# Fitting a minibinder to a response regulatory domain

Let's begin with the surface the binder covers: hydrophobic side chains from helices and strands, bordered by acidic loops. It belongs to our target, a response regulatory domain-containing protein.

Target sequence: MDHVDHVMIVDDDREIRALAGNFLKKNGLAVTLAADGRQMRSLLESLSVDLIVLDIMMPGDDGLVLCRELRSGKPRRIPLLLLTARSDDMDRVIGLEMGADDYLVKPFSVIELLARLQALVRREPAGTTRLS

Starting binder, 63 residues: DDDDDDEVVREFAQALLAYVRRRIAAVRRRGGDGDDVDDEIRRIITKAVSMFRAFLRIWRRAQ

Modelled complex:
């Protein structure tokens, strides 16, 4: 992935789209938001972006169809980061979130929980520290 | 450096957790078939985690 200055986020959820976009803007990136494939295509006619975050779980426009369209763009292909629901560890995470812990009480625990969720999805070098 | 990165990650994680809590509460208030409610909750958490991971990948490259 080359230098990234401008990110497009394609996701049908207005709230998560805005949350991620505002956060990226706060940290120095330009951000363009699209709610669906129609908006994505329209915006790409007039804008140049360095990276597209695409939610393949969107209803209506098949995210995989949009992915194939973007990858077939000639002569330019825009790098893609796909949001996907596929992870075998998600069922364990959902069980923990739904029944095990009180999320409101410990802001430190929120960061550690999300870091541990990330560790479950990928191998972590240090993963067993219980402090905080 | 490290403190700034930690704060940025923490703020985003807290915002995502707040989003998840609001969405789950709304799904439960609406009610419906128990299996459908569980599926929607699973979808909400999965999307939030996936977005968090995408953010971390973007953030690491922007550093």
């Amino acid at each position: 992935m080359d230098h990234v200055d401008h990110v497009m986020i394609v996701d049908d959820d207005r709230e998560i789209r805005a949350l991620a976009g505002n956060f990226l803007k706060k940290n120095g990136l330009a951000v363009t938001l699209a709610a669906d494939g129609r908006q994505m295509r329209s915006l790409l006619e007039s804008l140049s972006v360095d990276l597209i975050v695409l939610d393949i779980m969107m209803p209506g426009d098949d995210g995989l169809v949009l992915c194939r369209e973007l990858r077939s763009g000639k002569p330019r292909r825009i790098p893609l980061l796909l949001l996907t629901a596929r992870s075998d560890d998600m069922d364990r995470v959902i069980g923990l979130e739904m029944g095990a812990d009180d999320y409101l009480v410990k802001p430190f625990s929120v960061i550690e929980l999300l870091a541990r969720l990330q560790a479950l999805v990928r191998r972590e070098p240090a993963g067993t520290t219980r402090l905080s | 450096d490290d403190d700034d990165d930690d704060e940025v990650v923490r703020e985003f994680a807290q915002a995502l957790l707040a989003y998840v809590r609001r969405r789950i509460a709304a799904v439960r208030r609406r009610g419906g078939d128990g299996d459908d409610v569980d599926d929607e909750i699973r979808r909400i958490i999965t999307k939030a985690v996936s977005m968090f991971r995408a953010f971390l990948r973007i953030w690491r490259r922007a550093q």

Every structure and binding outcome here is computed rather than measured.

At the outset, the binder's first helix lies along target I16, L19 and F23, while its second brings K47 to target D11, D12 and D55. Residues are the binder's unless assigned to the target. Each trial edits the best design so far, the working design, and is compared with it.

## Trial 1: E11L, Q14R, L17M

Together, E11L, Q14R and L17M severely compromise predicted affinity. E11 had formed a salt bridge with target K26, which leucine cannot do; the other positions had no stable contacts. The variant cannot be placed reliably, so the cause stays open.

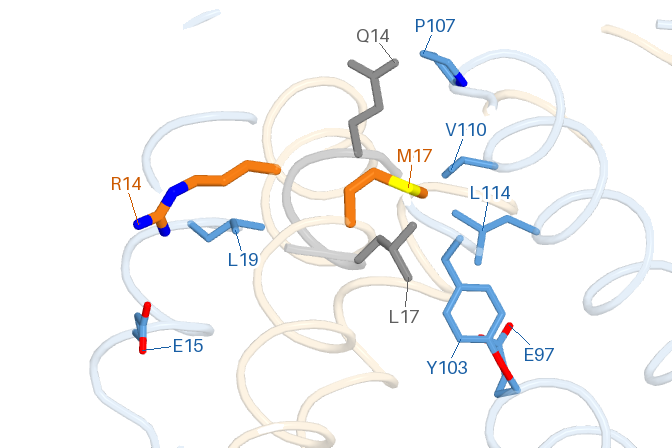
L17M and Q14R overlaid on the earlier pose near target L19 and V110, with old side chains gray, new ones orange and target residues blue. The close-ups each come from a single predicted structure, whose polar contacts are dashed; the description keeps to bonds found in a majority of the models.

## Trial 2: V8A, L56V

Introduced into the working design, V8A and L56V produce little net change in modelled binding. V8 rested against target N27, whereas the smaller alanine only grazes target F23 and N27. Position 56 has no steady partner either way. We keep neither edit.

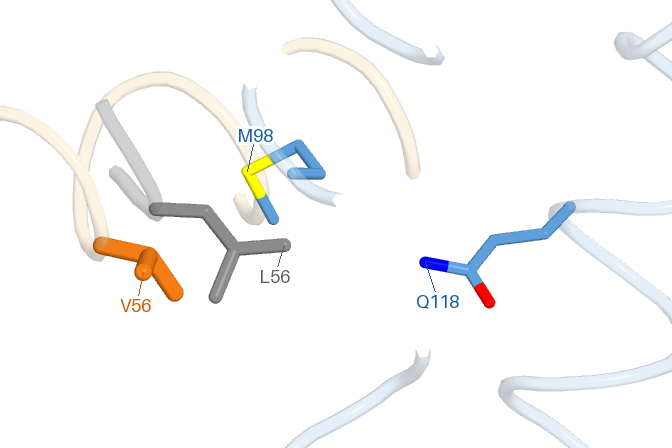
L56V with target M98 and Q118.

## Trial 3: E11Q, R22Y

Should we make E11Q and R22Y, recognition is expected to deteriorate sharply. Both remove charges that formed salt bridges, to target K26 and E15 respectively. That may matter, but we have no trustworthy pose to inspect.

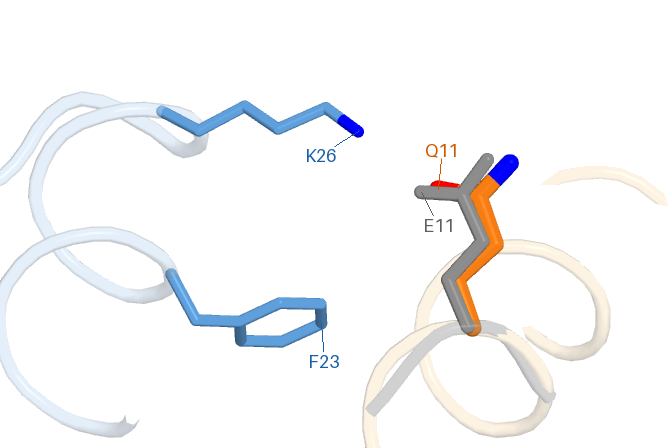
E11Q overlaid on the earlier pose, beside target F23 and K26.

## Trial 4: Q14F, R21Y, F55V

Evaluated together, Q14F, R21Y and F55V hurt predicted binding. Valine retains F55's partners, target F23 and L24, and adds target A20. F14 makes no steady contact, and Y21 brushes target Q118. The pose shifts, separating F12 from target L19 and R57 from target L81 while other contacts form, so no single cause stands out.

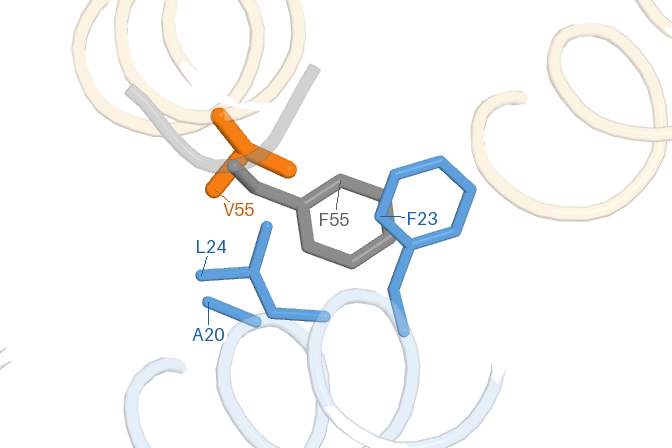
F55V among target A20, F23 and L24.

## Trial 5: E11Q, F52N

For E11Q with F52N, computed binding heads downward. Glutamine stays against target F23 but loses the salt bridge to target K26. Neither residue at 52 steadily touches the target, though asparagine might disturb the binder's own packing. Our working design is still the starting one.

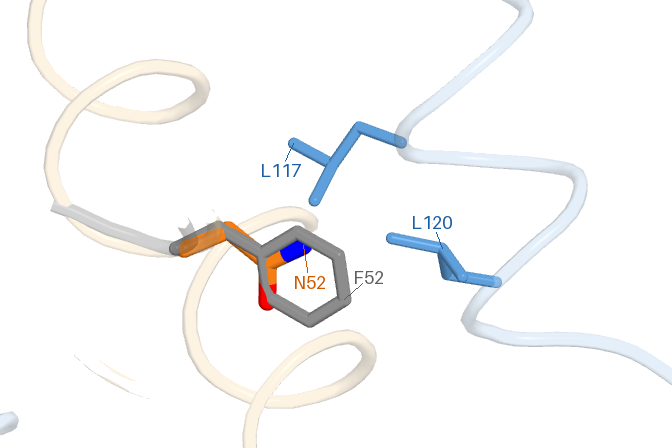
F52N near target L117 and L120, with the old binder overlaid on the new pose.

## Trial 6: D6Q, A62F

On D6Q with A62F, the predicted verdict is beneficial. Alanine reached only target L29; phenylalanine spreads across target D5, V7, L29, D50 and L51. Q6 merely skims target K106 and F108, so the ring's hydrophobic coverage is the likelier contributor. The pose shifts, and E11 and R22 lose their salt bridges. We carry both edits forward.

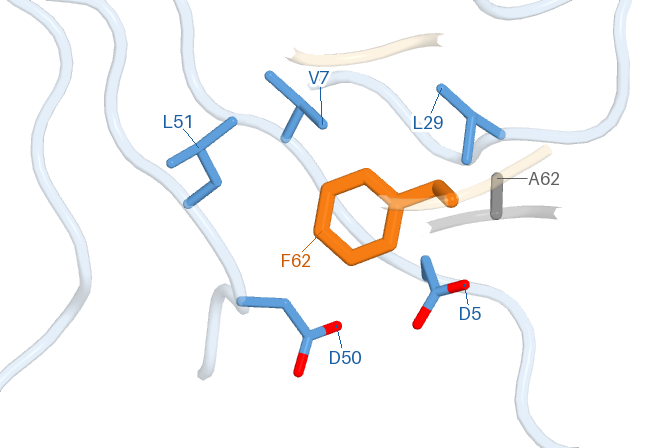
A62F with target D5, V7, L29, D50 and L51.

## Trial 7: S50N, F52Y

The S50N and F52Y edits leave predicted affinity about level. Like serine, asparagine contacts target L83 and hydrogen-bonds to the backbone of target T84. F52 now lies against target V110 and L113, and tyrosine does likewise. Neither edit is adopted here.

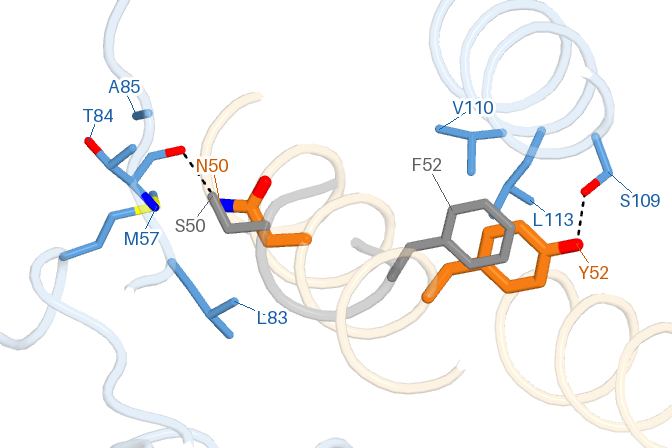
S50N and F52Y with target L83, T84, V110 and L113.

## Trial 8: A26R, S50N, R57F

Added to the working design, A26R, S50N and R57F produce a gain in modelled binding. R26 forms a salt bridge with target E15, where alanine had no partner. Position 57 expands from target L81 alone to target L51, L81, M98, Y103 and L104, hydrophobic company that suits phenylalanine. N50 preserves serine's contacts, so the other two edits probably matter more. All three go forward.

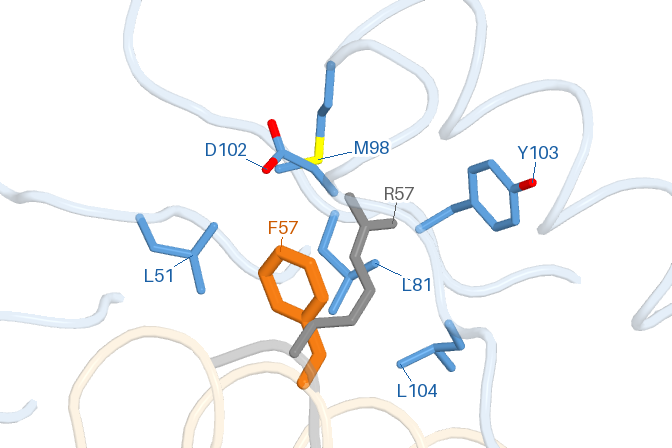
R57F with target L51, L81, M98, Y103 and L104.

## Trial 9: R21V, F57L

If we make R21V and F57L, predicted recognition deteriorates greatly. Valine gives up a glancing contact with target L120, while leucine holds none of F57's partners. The edits aren't separated, but this suggests that hydrophobicity at 57 needs the ring's reach too.

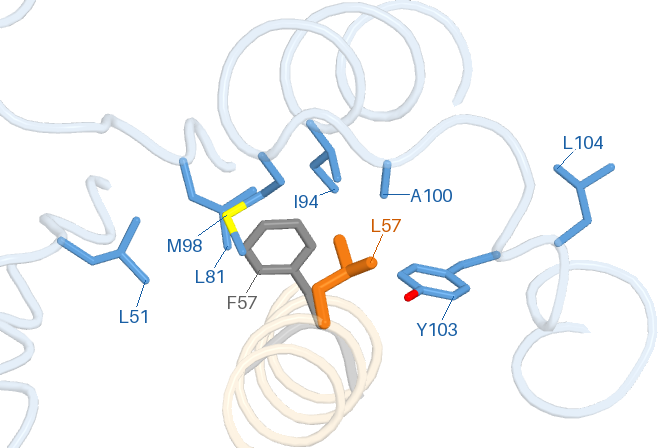
F57L with target L51, L81, M98 and Y103.

## Trial 10: Y19L

Tested alone, Y19L helps computed binding. Tyrosine hydrogen-bonded to target D13; leucine gives that up, keeps target E15 and I16, and adds target L19. New salt bridges join R23 to target E15 and R43 to target D12. Perhaps the smaller side chain fits the hydrophobic patch and lets these charges approach. We keep it.

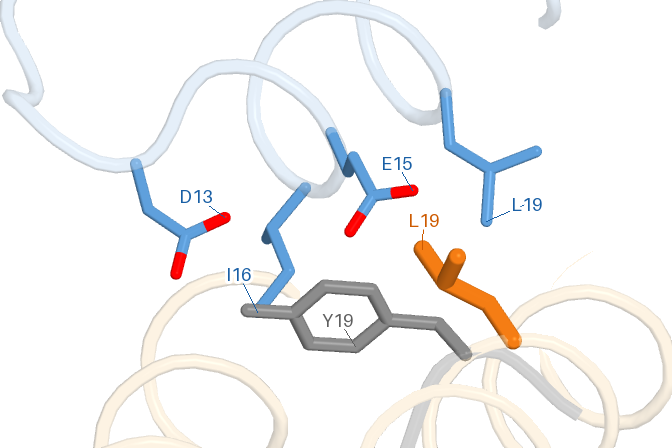
Y19L with target D13, E15, I16 and L19.

## Trial 11: A48Y

With A48Y, the direction of predicted binding is downward. Alanine scarcely met the target, whereas tyrosine contacts target I16 and hydrogen-bonds to target D13. But the binder shifts, parting binder L19 from target I16, R43 from target D12, and M51 from target I9. The added bulk seems to cost more than it earns.

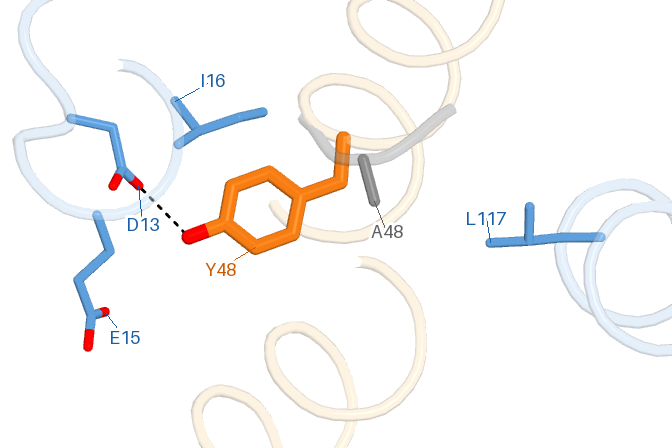
A48Y with target D13, E15, I16 and L117.

## Trial 12: I24M

The computed verdict on I24M is inconsequential. Isoleucine only brushed target L120, and methionine finds no lasting partner, so there seems little at stake. I24 stays.

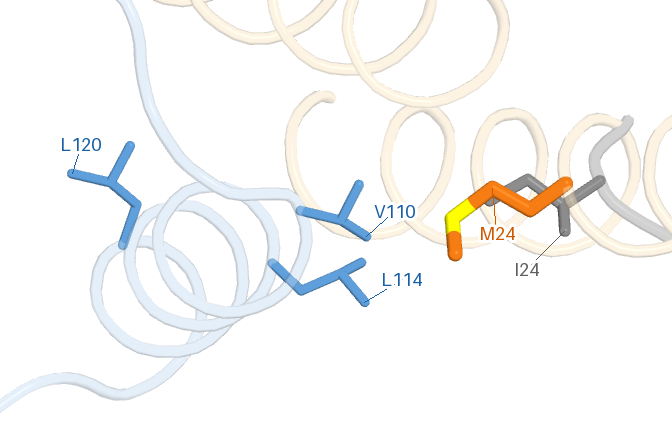
I24M with target V110, L114 and L120.

## Trial 13: E11R

The E11R edit essentially spares predicted affinity. Both side chains lean on target F23, and the salt bridge to target K26 is already gone. Charge here appears unimportant in this pose, and we retain E11.

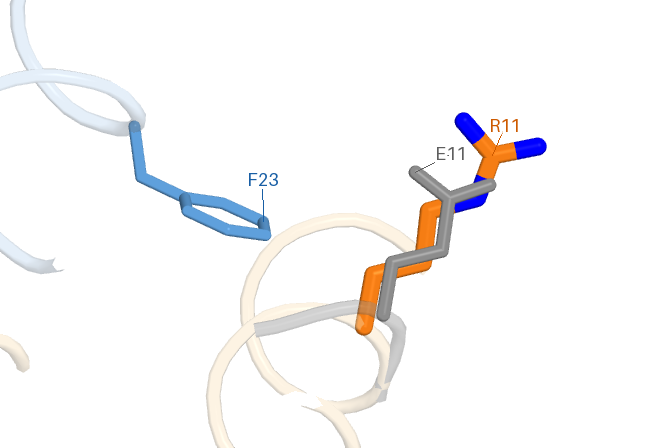
E11R beside target F23.

## Trial 14: A54T

Placed in the working design, A54T produces a loss in modelled binding. Alanine sat against target L83; threonine meets target V53 instead, and N50 also loses target L83 as the pose moves. A branched, polar side chain probably fits poorly against these hydrophobic strands.

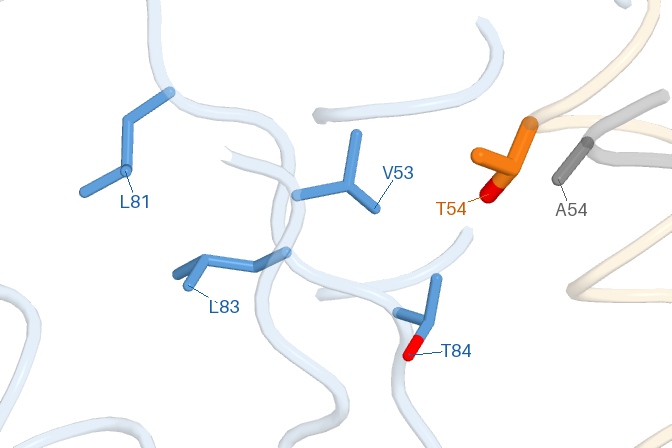
A54T with target V53, L81, L83 and T84.

## Trial 15: N50F

Should N50F be made, recognition is predicted to worsen. Phenylalanine touches target L83 and T84, but its ring cannot supply the backbone hydrogen bond that serine and asparagine both made. That loss may explain the result, along with a shift that breaks the R26 and R43 salt bridges.

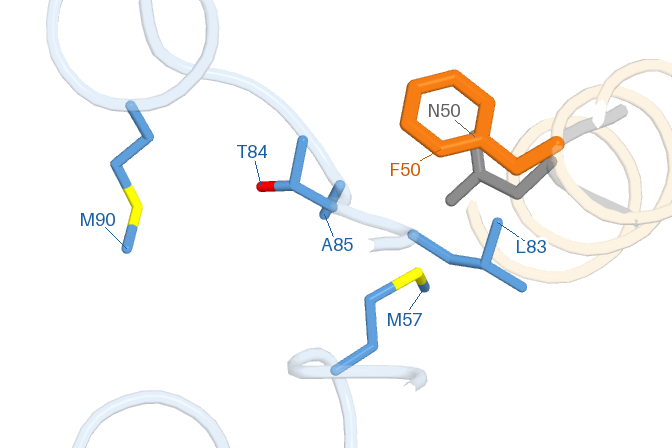
N50F with target L83, T84 and A85.

## Trial 16: R23H, K47R, M51N

Assessed together, R23H, K47R and M51N badly hurt predicted binding. R23 paired with target D13 and E15, K47 paired with target D11, D12 and D55, and M51 nestled against target I9, I16 and A20. Reduced charge, altered geometry or lost hydrophobic packing could each contribute; no dependable pose emerges to tell us.

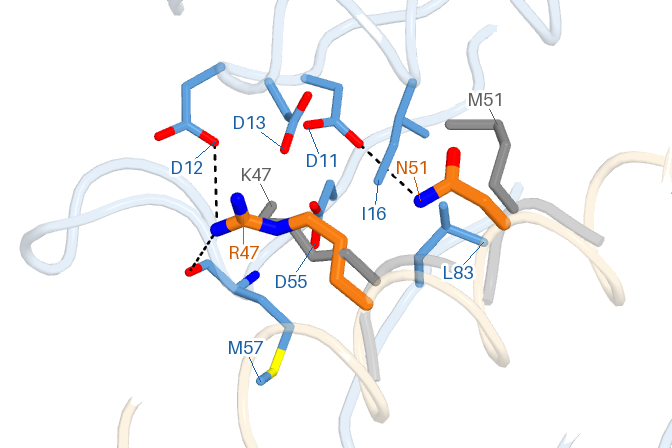
K47R and M51N with target D11, D12, I16 and D55.

## Trial 17: R43V, R60M

For R43V with R60M, computed binding moves in neither direction. Valine trades the salt bridge with target D12 for a light touch on target M57. Methionine reaches target L104 and V105, where arginine had no steady contact. The effects may cancel, and we take neither edit.

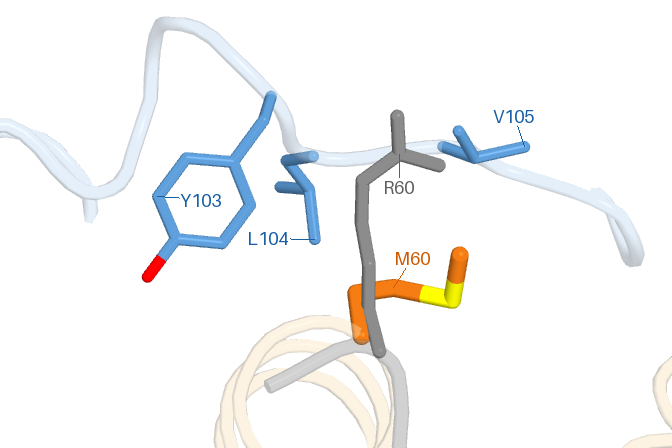
R60M with target Y103, L104 and V105.

## Trial 18: V49T, F52Y

On V49T with F52Y, the predicted verdict is neutral. Threonine, shaped much like valine, still meets target L114. Tyrosine keeps target S109 and L113 but loses target V110. The working design stands.

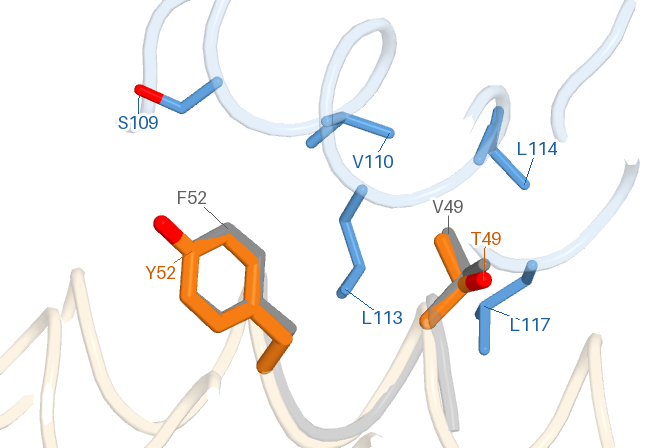
V49T and F52Y with target S109, V110, L113 and L114.

## What this target wants

The best design comes from trial 10 and carries D6Q, Y19L, A26R, S50N, R57F and A62F. Its predicted binding is far better than at the start, and its interface is modelled with confidence.

Final sequence: DDDDDQEVVREFAQALLALVRRRIARVRRRGGDGDDVDDEIRRIITKAVNMFRAFLFIWRRFQ

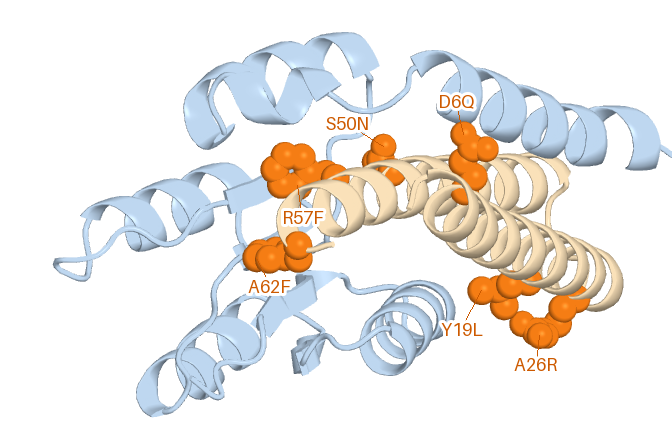
The final complex, with the target pale blue, the binder pale orange and side chains changed from the start as orange spheres.

So what do the predictions favor? On the second helix, they favor phenylalanines at 57 and 62, covering the hydrophobic surface around target V7, L51 and L81, though neither was tested alone. Position 54 appears to need a small side chain, and 50 a hydrogen bond to the target T84 backbone. Position 52 tolerates phenylalanine or tyrosine.

Along the target helix bearing I16, A20 and F23, they prefer leucine to tyrosine at binder position 19, with F12, M51 and F55 supplying further packing. Positive side chains at 23, 26, 43 and 47 face the target's acidic residues, although their individual contributions remain unresolved.

The predictions discourage tyrosine at 48, phenylalanine at 50, threonine at 54 and probably leucine at 57. They seem to reward added bulk where it covers hydrophobic target surface, and to penalize it where the helices already fit closely.